# Tuning a minibinder against phosphoribosyl-AMP cyclohydrolase

The target, phosphoribosyl-AMP cyclohydrolase from Gammaproteobacteria: MNNVINKEQINSFLNSWAEGVLAIGKCYLENENYTQRALSFIEKHYAFDHGSVMFKPTFTQEKIFRNNKESALSYFAGGEVPEDSGFAIKPWESINLSEVNYLIENNFSAVMGTLHLKPFDSEKISVIAFTFVLEKYNDSIKIKIHHSSEIK

The starting design, a 70-residue minibinder: SLAAEIEKAKAALKVIYDAIVAELDAILAILEGLGKDSEPYKRVKKLKQVVTYYYGQTVGKMDKAIKALQ

Predicted structure:
Amino acid sequence: MNNVINKEQINSFLNSWAEGVLAIGKCYLENENYTQRALSFIEKHYAFDHGSVMFKPTFTQEKIFRNNKESALSYFAGGEVPEDSGFAIKPWESINLSEVNYLIENNFSAVMGTLHLKPFDSEKISVIAFTFVLEKYNDSIKIKIHHSSEIK
Amino acid sequence: SLAAEIEKAKAALKVIYDAIVAELDAILAILEGLGKDSEPYKRVKKLKQVVTYYYGQTVGKMDKAIKALQ
């Protein structure tokens, strides 16, 4: 049974996620359809089309959980939820992973770490902590649970 | 109405933005002869990103203001 997600696959997923967020921001900076890019990013990285997903993003205050595709899209790119300015259309100049911790079991894969986020317009780094619970769907790895918090 | 006036201002801003980007794109096309890794090309590309950033931020604030007036 090769349903176990190993560290190399988790690291590749984390890099894909970070690159995906940066790519949405590039679309914004090039006045391209960043909303469609954000939708594709969500479909690639989150298991919304496979079942339930639980998502508590870092910067939500009124609608705390984004447990469907539409409210997750609003968090990443702005939209239906009024508090959302769009996490990915900050936009970020760089996203660096650090302090990655793995919990890999036969039927469970989780990762925790920090993201160091440099905005396009500022030298002030934001630091957030995240947890991903990951599942494998054929050859695709997707998020079932995403919880994140601001460090400072 | 004030919302209608902000919509008109947003449309006017788009016309100005499109004109600026058209000029920057024309300059980038000329500078491609130096290579996309050249300093002149990178500087104009960065300017285009900065202009687009402020355009996007301004439109976002206008959209929020329009929603608040409705």

The site on the target comprises helical residues K26, Y28, L29 and E30, strand residue E93, and loop residues N31, K90, P91, F120 and D121. The binder meets it mainly through helix 2, with Y17 reaching in from helix 1.

Nothing here is measured in a laboratory: structures and outcomes alike are computed predictions. Each step changes the best design so far, called the baseline, and is compared with it.

## Step 1: Q49R

The Q49R variant's predicted affinity is far lower than the baseline's. Binder Q49, on helix 2, rests against target L29 and F120, but with arginine no reliable pose emerges. A longer, charged side chain may fit poorly between these hydrophobic residues.

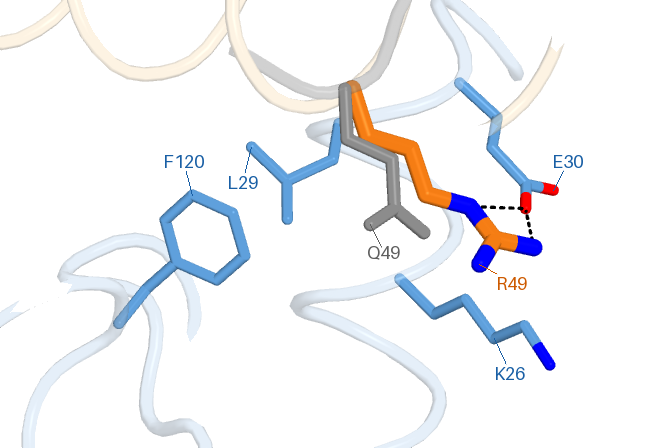
Q49R near target L29, E30 and F120, with the old side chain gray, the new one orange and target residues blue. Only one of the repeated predictions is pictured each time, with dashes for its possible hydrogen bonds; the text counts only contacts that most of the models share.

## Step 2: Y53A

Prediction places Y53A far below the baseline. Binder Y53, on helix 2, lies against target L29, P91 and F120. Alanine removes the ring, and the binder's placement becomes uncertain, suggesting that this nonpolar contact anchors it.

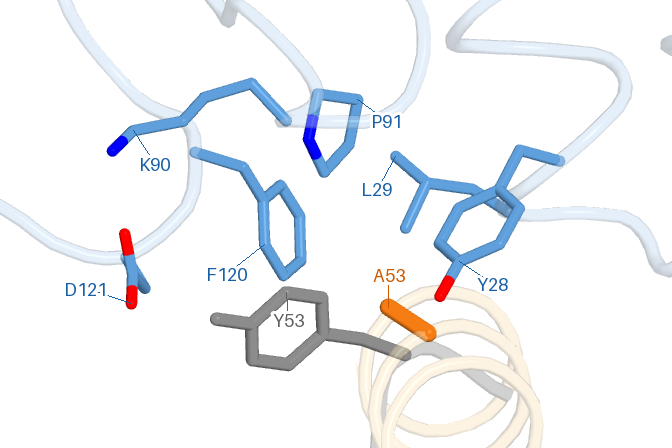
Y53A, laid onto the earlier pose, near target L29, P91 and F120.

## Step 3: Q49F and Q57N

Swap in Q49F and Q57N, and the design is expected to bind much more weakly. Phenylalanine may crowd target L29 and F120, while the shorter asparagine may disturb the hydrogen bonding between binder Q57, on helix 2, and target Y28. No dependable pose results, and neither change can be blamed alone.

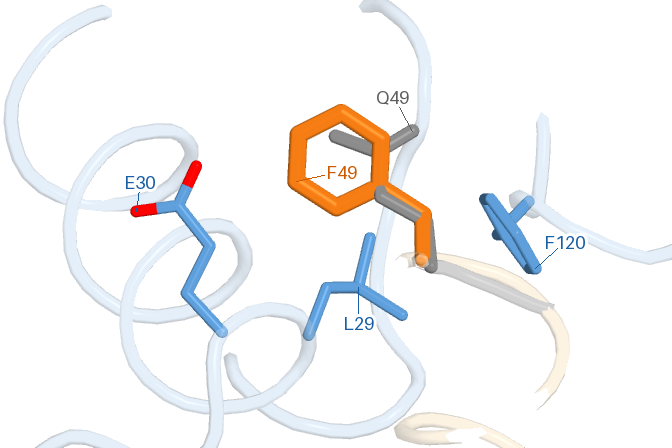
Q49F, laid onto the earlier pose, near target L29, E30 and F120.

## Step 4: Y17T and T52L

With Y17T and T52L, modelled binding worsens sharply. Binder Y17 leans on target N31, and binder T52, on helix 2, meets target L29 and N31. The variant has no clear placement, so lost reach at 17 and added bulk at 52 both remain possible causes.

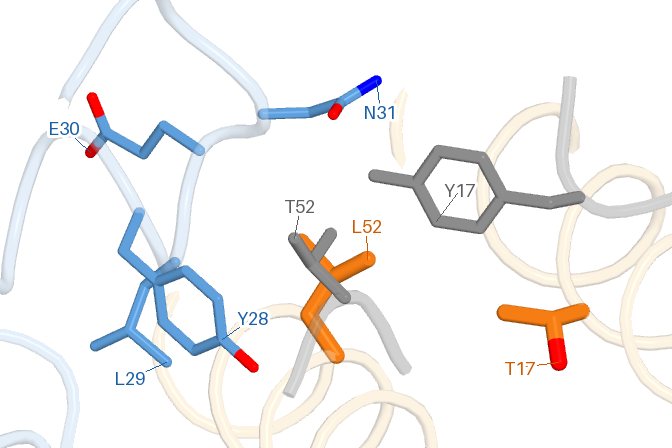
Y17T and T52L near target L29 and N31.

## Step 5: G56K

Mutant G56K shows enhanced predicted binding. Binder G56, on helix 2, offers only a backbone hydrogen bond to target Y28. Lysine lies along Y28 and hydrogen-bonds to both its backbone and target N31, probably benefiting from a hydrocarbon stem with a polar tip.

Nearby, binder Y17 trades packing on target N31 for a hydrogen bond, binder T52 leaves N31, and binder Q57 loses its backbone hydrogen bond to target Y28. G56K is carried forward.

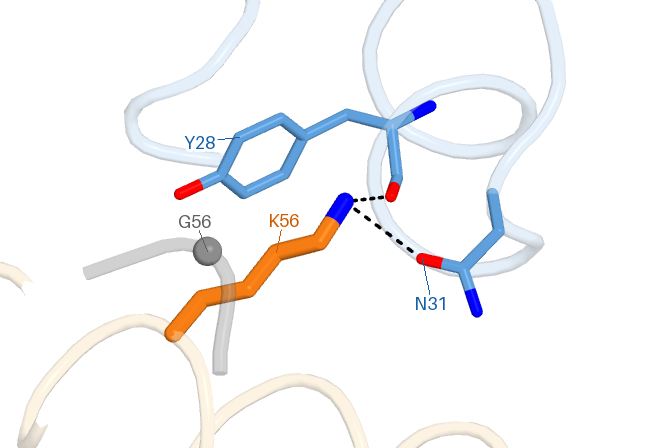
G56K beside target Y28 and N31.

## Step 6: Q49H and T52Y

When Q49H and T52Y are applied, binding is expected to weaken greatly. In the baseline, both binder residues touch target L29, and Q49 also meets target F120 and hydrogen-bonds to target E30. The variant docks differently: its H49 touches target P91 and bonds to D121, while its Y52 bonds to target E93 and rests on F120. The original arrangement may be unable to accommodate one or both rings.

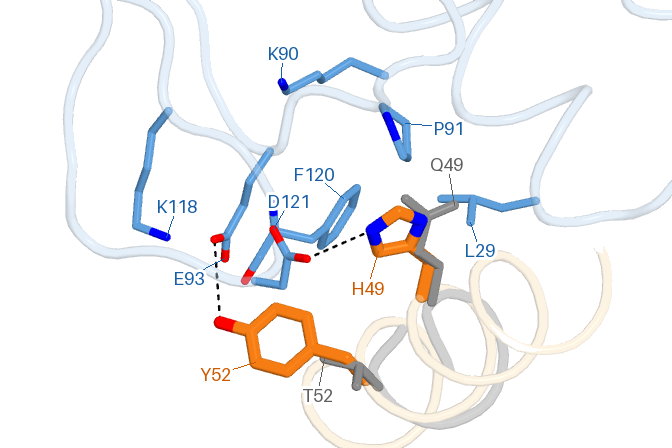
Q49H and T52Y near target P91, E93, F120 and D121, with the old binder laid onto the new pose.

## Step 7: Y17F

The Y17F variant's computed affinity is lower than the baseline's. Binder Y17 hydrogen-bonds to target N31, whereas phenylalanine only grazes it. The two side chains differ by a hydroxyl, so that group's bond probably matters.

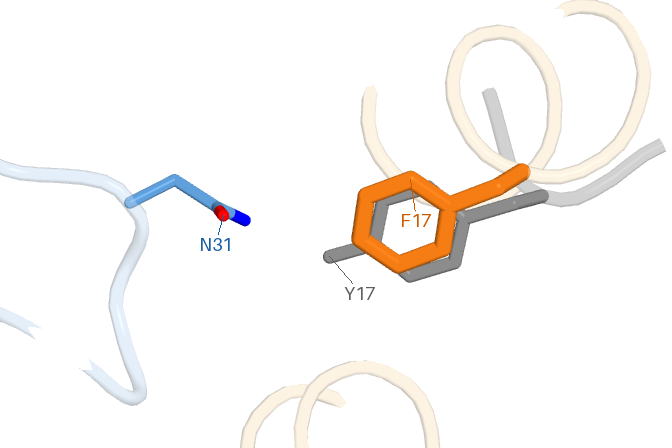
Y17F beside target N31.

## Step 8: K56R

Prediction ranks K56R below the baseline. Arginine keeps lysine's contacts with target Y28 and N31, adds packing on target N31 and Y34, and bonds to the backbone of target E32. Binder Q57 also gains a hydrogen bond to target Y28. However, binder Y17 loses its bond to target N31, which, in light of step 7, may outweigh the additions.

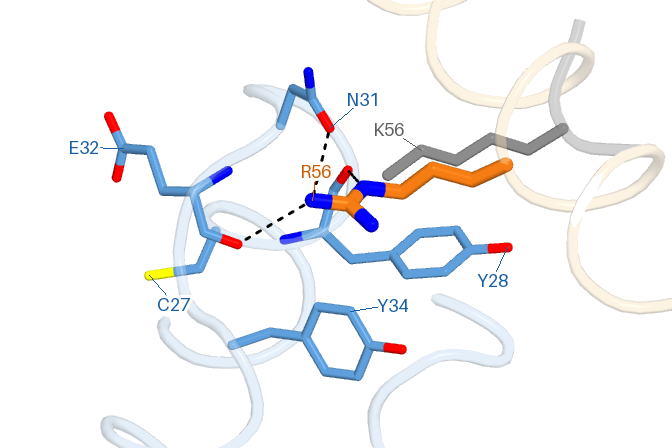
K56R among target Y28, N31, E32 and Y34.

## Step 9: K45Y and V50R

Swap in K45Y and V50R, and the design ends up a stronger predicted binder. At binder position 45, on helix 2, a salt bridge to target E30 becomes a hydrogen bond. At position 50, valine touches only target F120, while arginine keeps that contact and reaches target D121, packing against it and forming a salt bridge. The new charge pair is a plausible cause, though this step cannot separate the changes. Both enter the baseline.

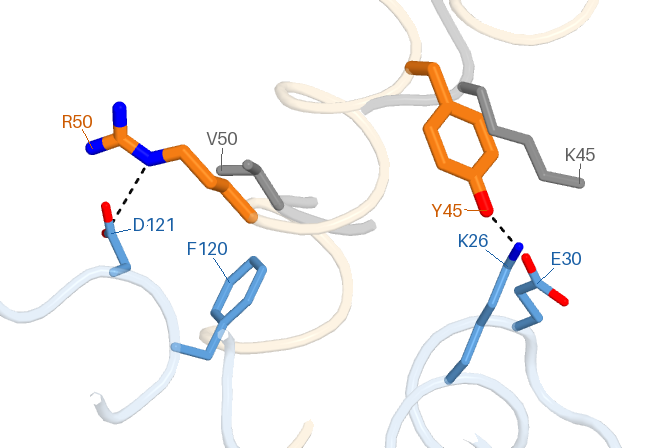
K45Y and V50R near target E30, F120 and D121.

## Step 10: Y54F

Modelled binding with Y54F worsens. In the current baseline, binder Y54, on helix 2, touches target D121 and hydrogen-bonds to it. Phenylalanine keeps no consistent contact, suggesting that the hydroxyl holds the ring against this acidic residue.

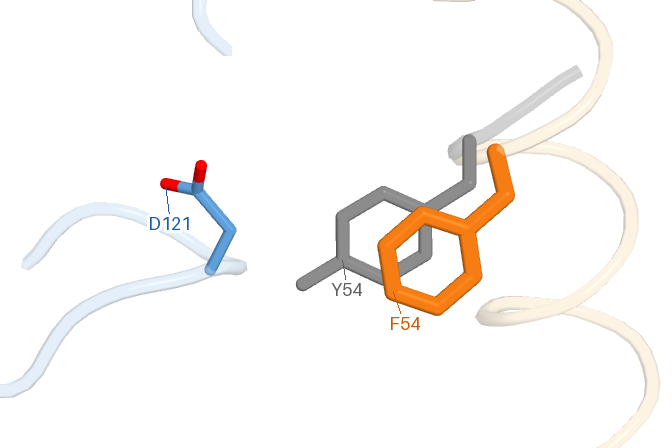
Y54F beside target D121.

## Step 11: K46Y

Mutant K46Y has greatly diminished predicted binding. Binder K46, on helix 2, forms a salt bridge with target E93 and lies against target F120. With tyrosine the binder sits differently, and the new residue meets target Y28 and bonds to its backbone. The lost charge pair probably helps position the helix.

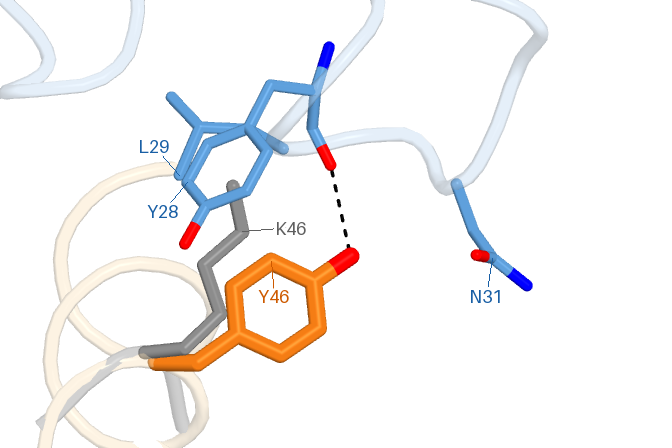
K46Y near target Y28, L29 and N31, with the old binder laid onto the new pose.

## Step 12: Y45K and R50L

When Y45K and R50L are applied, the predicted hold on the target weakens greatly. Binder K45 restores the salt bridge to target E30 in place of a hydrogen bond. Binder L50 still touches target F120 but gives up target D121, which binder Y53 now rests against. Losing arginine's salt bridge may be the cost, although the changes are not separated here.

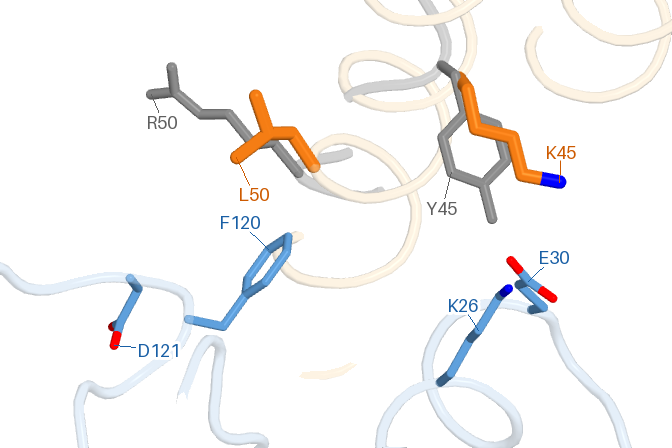
Y45K and R50L near target E30, F120 and D121.

## Step 13: Y53N

The Y53N variant's predicted affinity falls far short of the baseline's. As with alanine, no trustworthy pose remains. Small, polar asparagine presumably cannot replace a ring spanning target L29, P91 and F120.

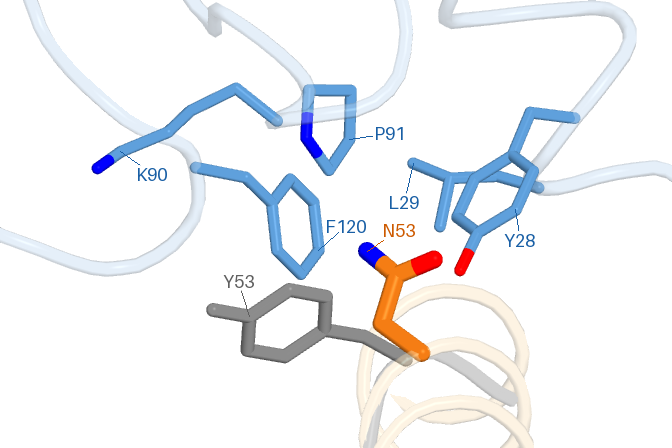
Y53N, laid onto the earlier pose, near target L29, P91 and F120.

## Step 14: Y54L

Computation places Y54L below the baseline. Leucine loses tyrosine's hydrogen bond and packing with target D121 and finds no lasting substitute. As with phenylalanine, hydrophobic bulk seems a poor match for a carboxylate.

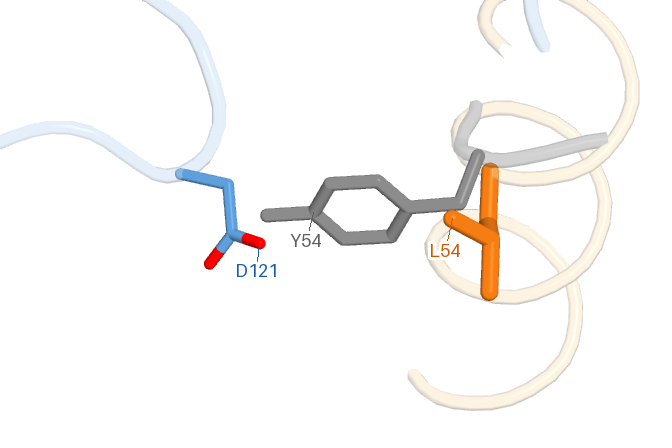
Y54L beside target D121.

## Step 15: R50L

Swap in R50L alone, and the binder is predicted to be much weaker. Leucine retains target F120 but loses the salt bridge to target D121. Binder Y54 also lets go of D121, and binder Y53 takes up packing and hydrogen bonding there, apparently without compensating. R50L is thus sufficient for a loss like that of step 12.

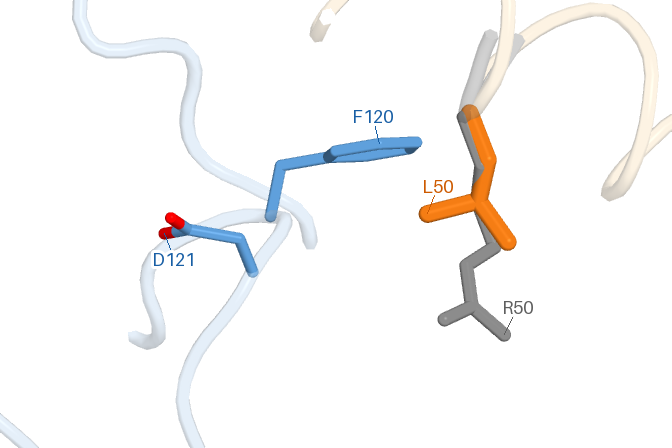
R50L beside target F120 and D121.

## Step 16: R50M

Computed binding with R50M worsens greatly. Methionine also keeps target F120 and loses target D121, which again bonds to and touches binder Y53. This time binder Y54 keeps its contacts, pointing to arginine's charged tip as the missing feature.

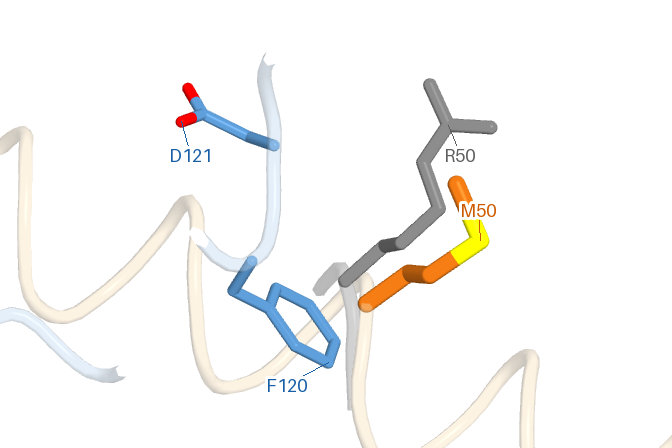
R50M beside target F120 and D121.

## Step 17: Y45N and R50M

The mutant carrying Y45N and R50M shows diminished predicted binding. Binder N45 scarcely reaches target E30, tyrosine's hydrogen-bond partner, and binder M50 keeps only target F120. Target D121 loses its salt bridge and passes from binder Y54 to Y53. The contacts do not explain why the loss is milder than with R50M alone.

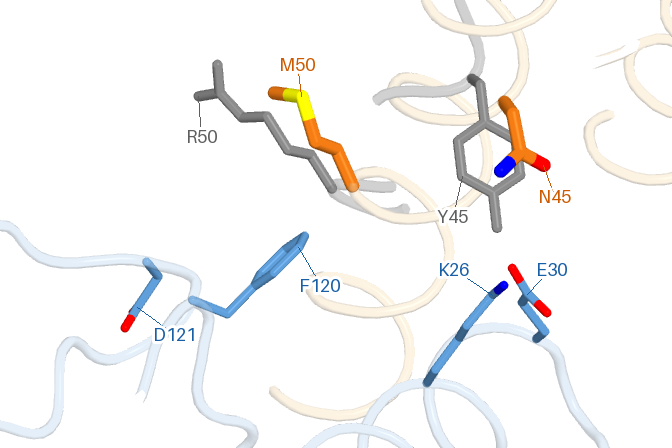
Y45N and R50M near target E30, F120 and D121.

## Step 18: Y45K

When Y45K is applied alone, binding is expected to stay about the same. The hydrogen bond to target E30 reverts to a salt bridge, and either seems adequate. Since this variant is the step 5 design plus V50R, the gain in step 9 can be traced to arginine. The baseline keeps Y45.

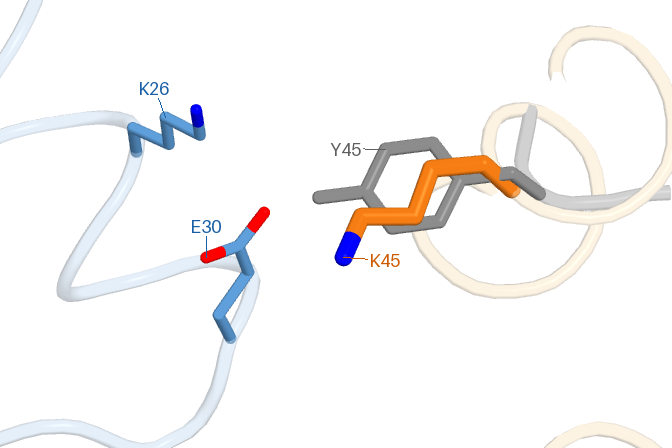
Y45K beside target K26 and E30.

## Step 19: Y54G

The Y54G variant's modelled affinity is lower than the baseline's. Glycine gives up tyrosine's packing and hydrogen bond with target D121. It may also loosen the helix, but the similar results with phenylalanine and leucine make the missing contact the simpler explanation.

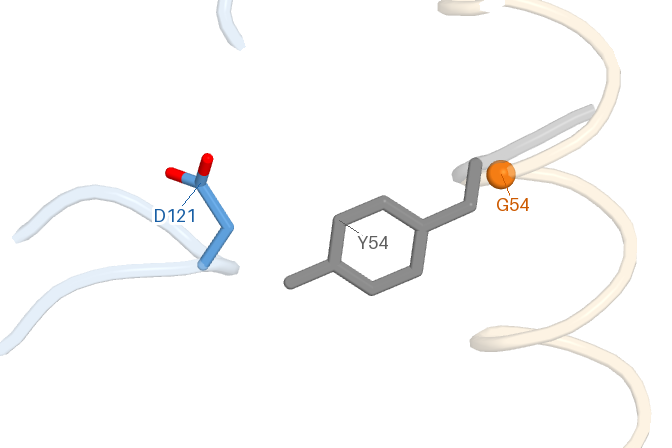
Y54G beside target D121.

## What this target wants from a binder

The best design carries K45Y, V50R and G56K. It is predicted to bind far better than the starting design, and its interface is modelled with confidence.

Its sequence: SLAAEIEKAKAALKVIYDAIVAELDAILAILEGLGKDSEPYKRVYKLKQRVTYYYKQTVGKMDKAIKALQ

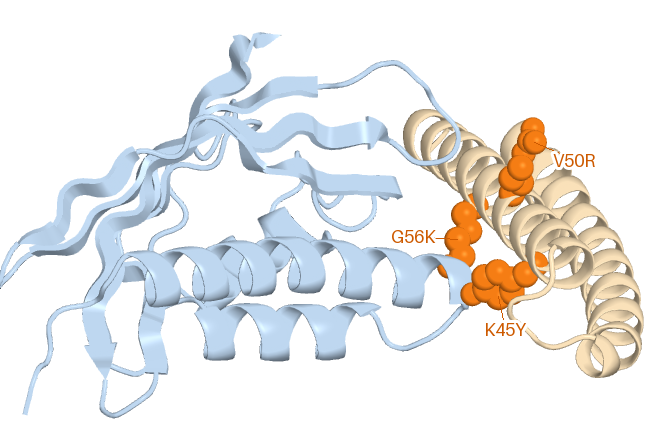
The final complex, with the target pale blue, the binder pale orange and the side chains from K45Y, V50R and G56K as orange spheres.

The predictions favor a nonpolar center surrounded by well-matched polar contacts. At the center, binder Y53 spreads a large ring over target L29, P91 and F120, with binder Q49 and T52 alongside. On one flank, the long, positive side chains of binder K46 and R50 lie against target F120 and pair with target E93 and D121, respectively, while binder Y54 adds a hydrogen bond to D121. On the other, binder K56 engages target Y28 and N31, and the hydroxyl of binder Y17 bonds to N31. Binder position 45 accepts either tyrosine or lysine opposite target E30.

In the binder, the predictions disfavor small residues at 53, uncharged replacements at 46 or 50, loss of the hydroxyl at 17 or 54, and arginine at 49. Rings at 49 and larger residues at 52 also fare poorly, though they appear only in paired changes. At 56, lysine is favored over arginine, which touches more of the target but appears to cost a neighbor its hydrogen bond.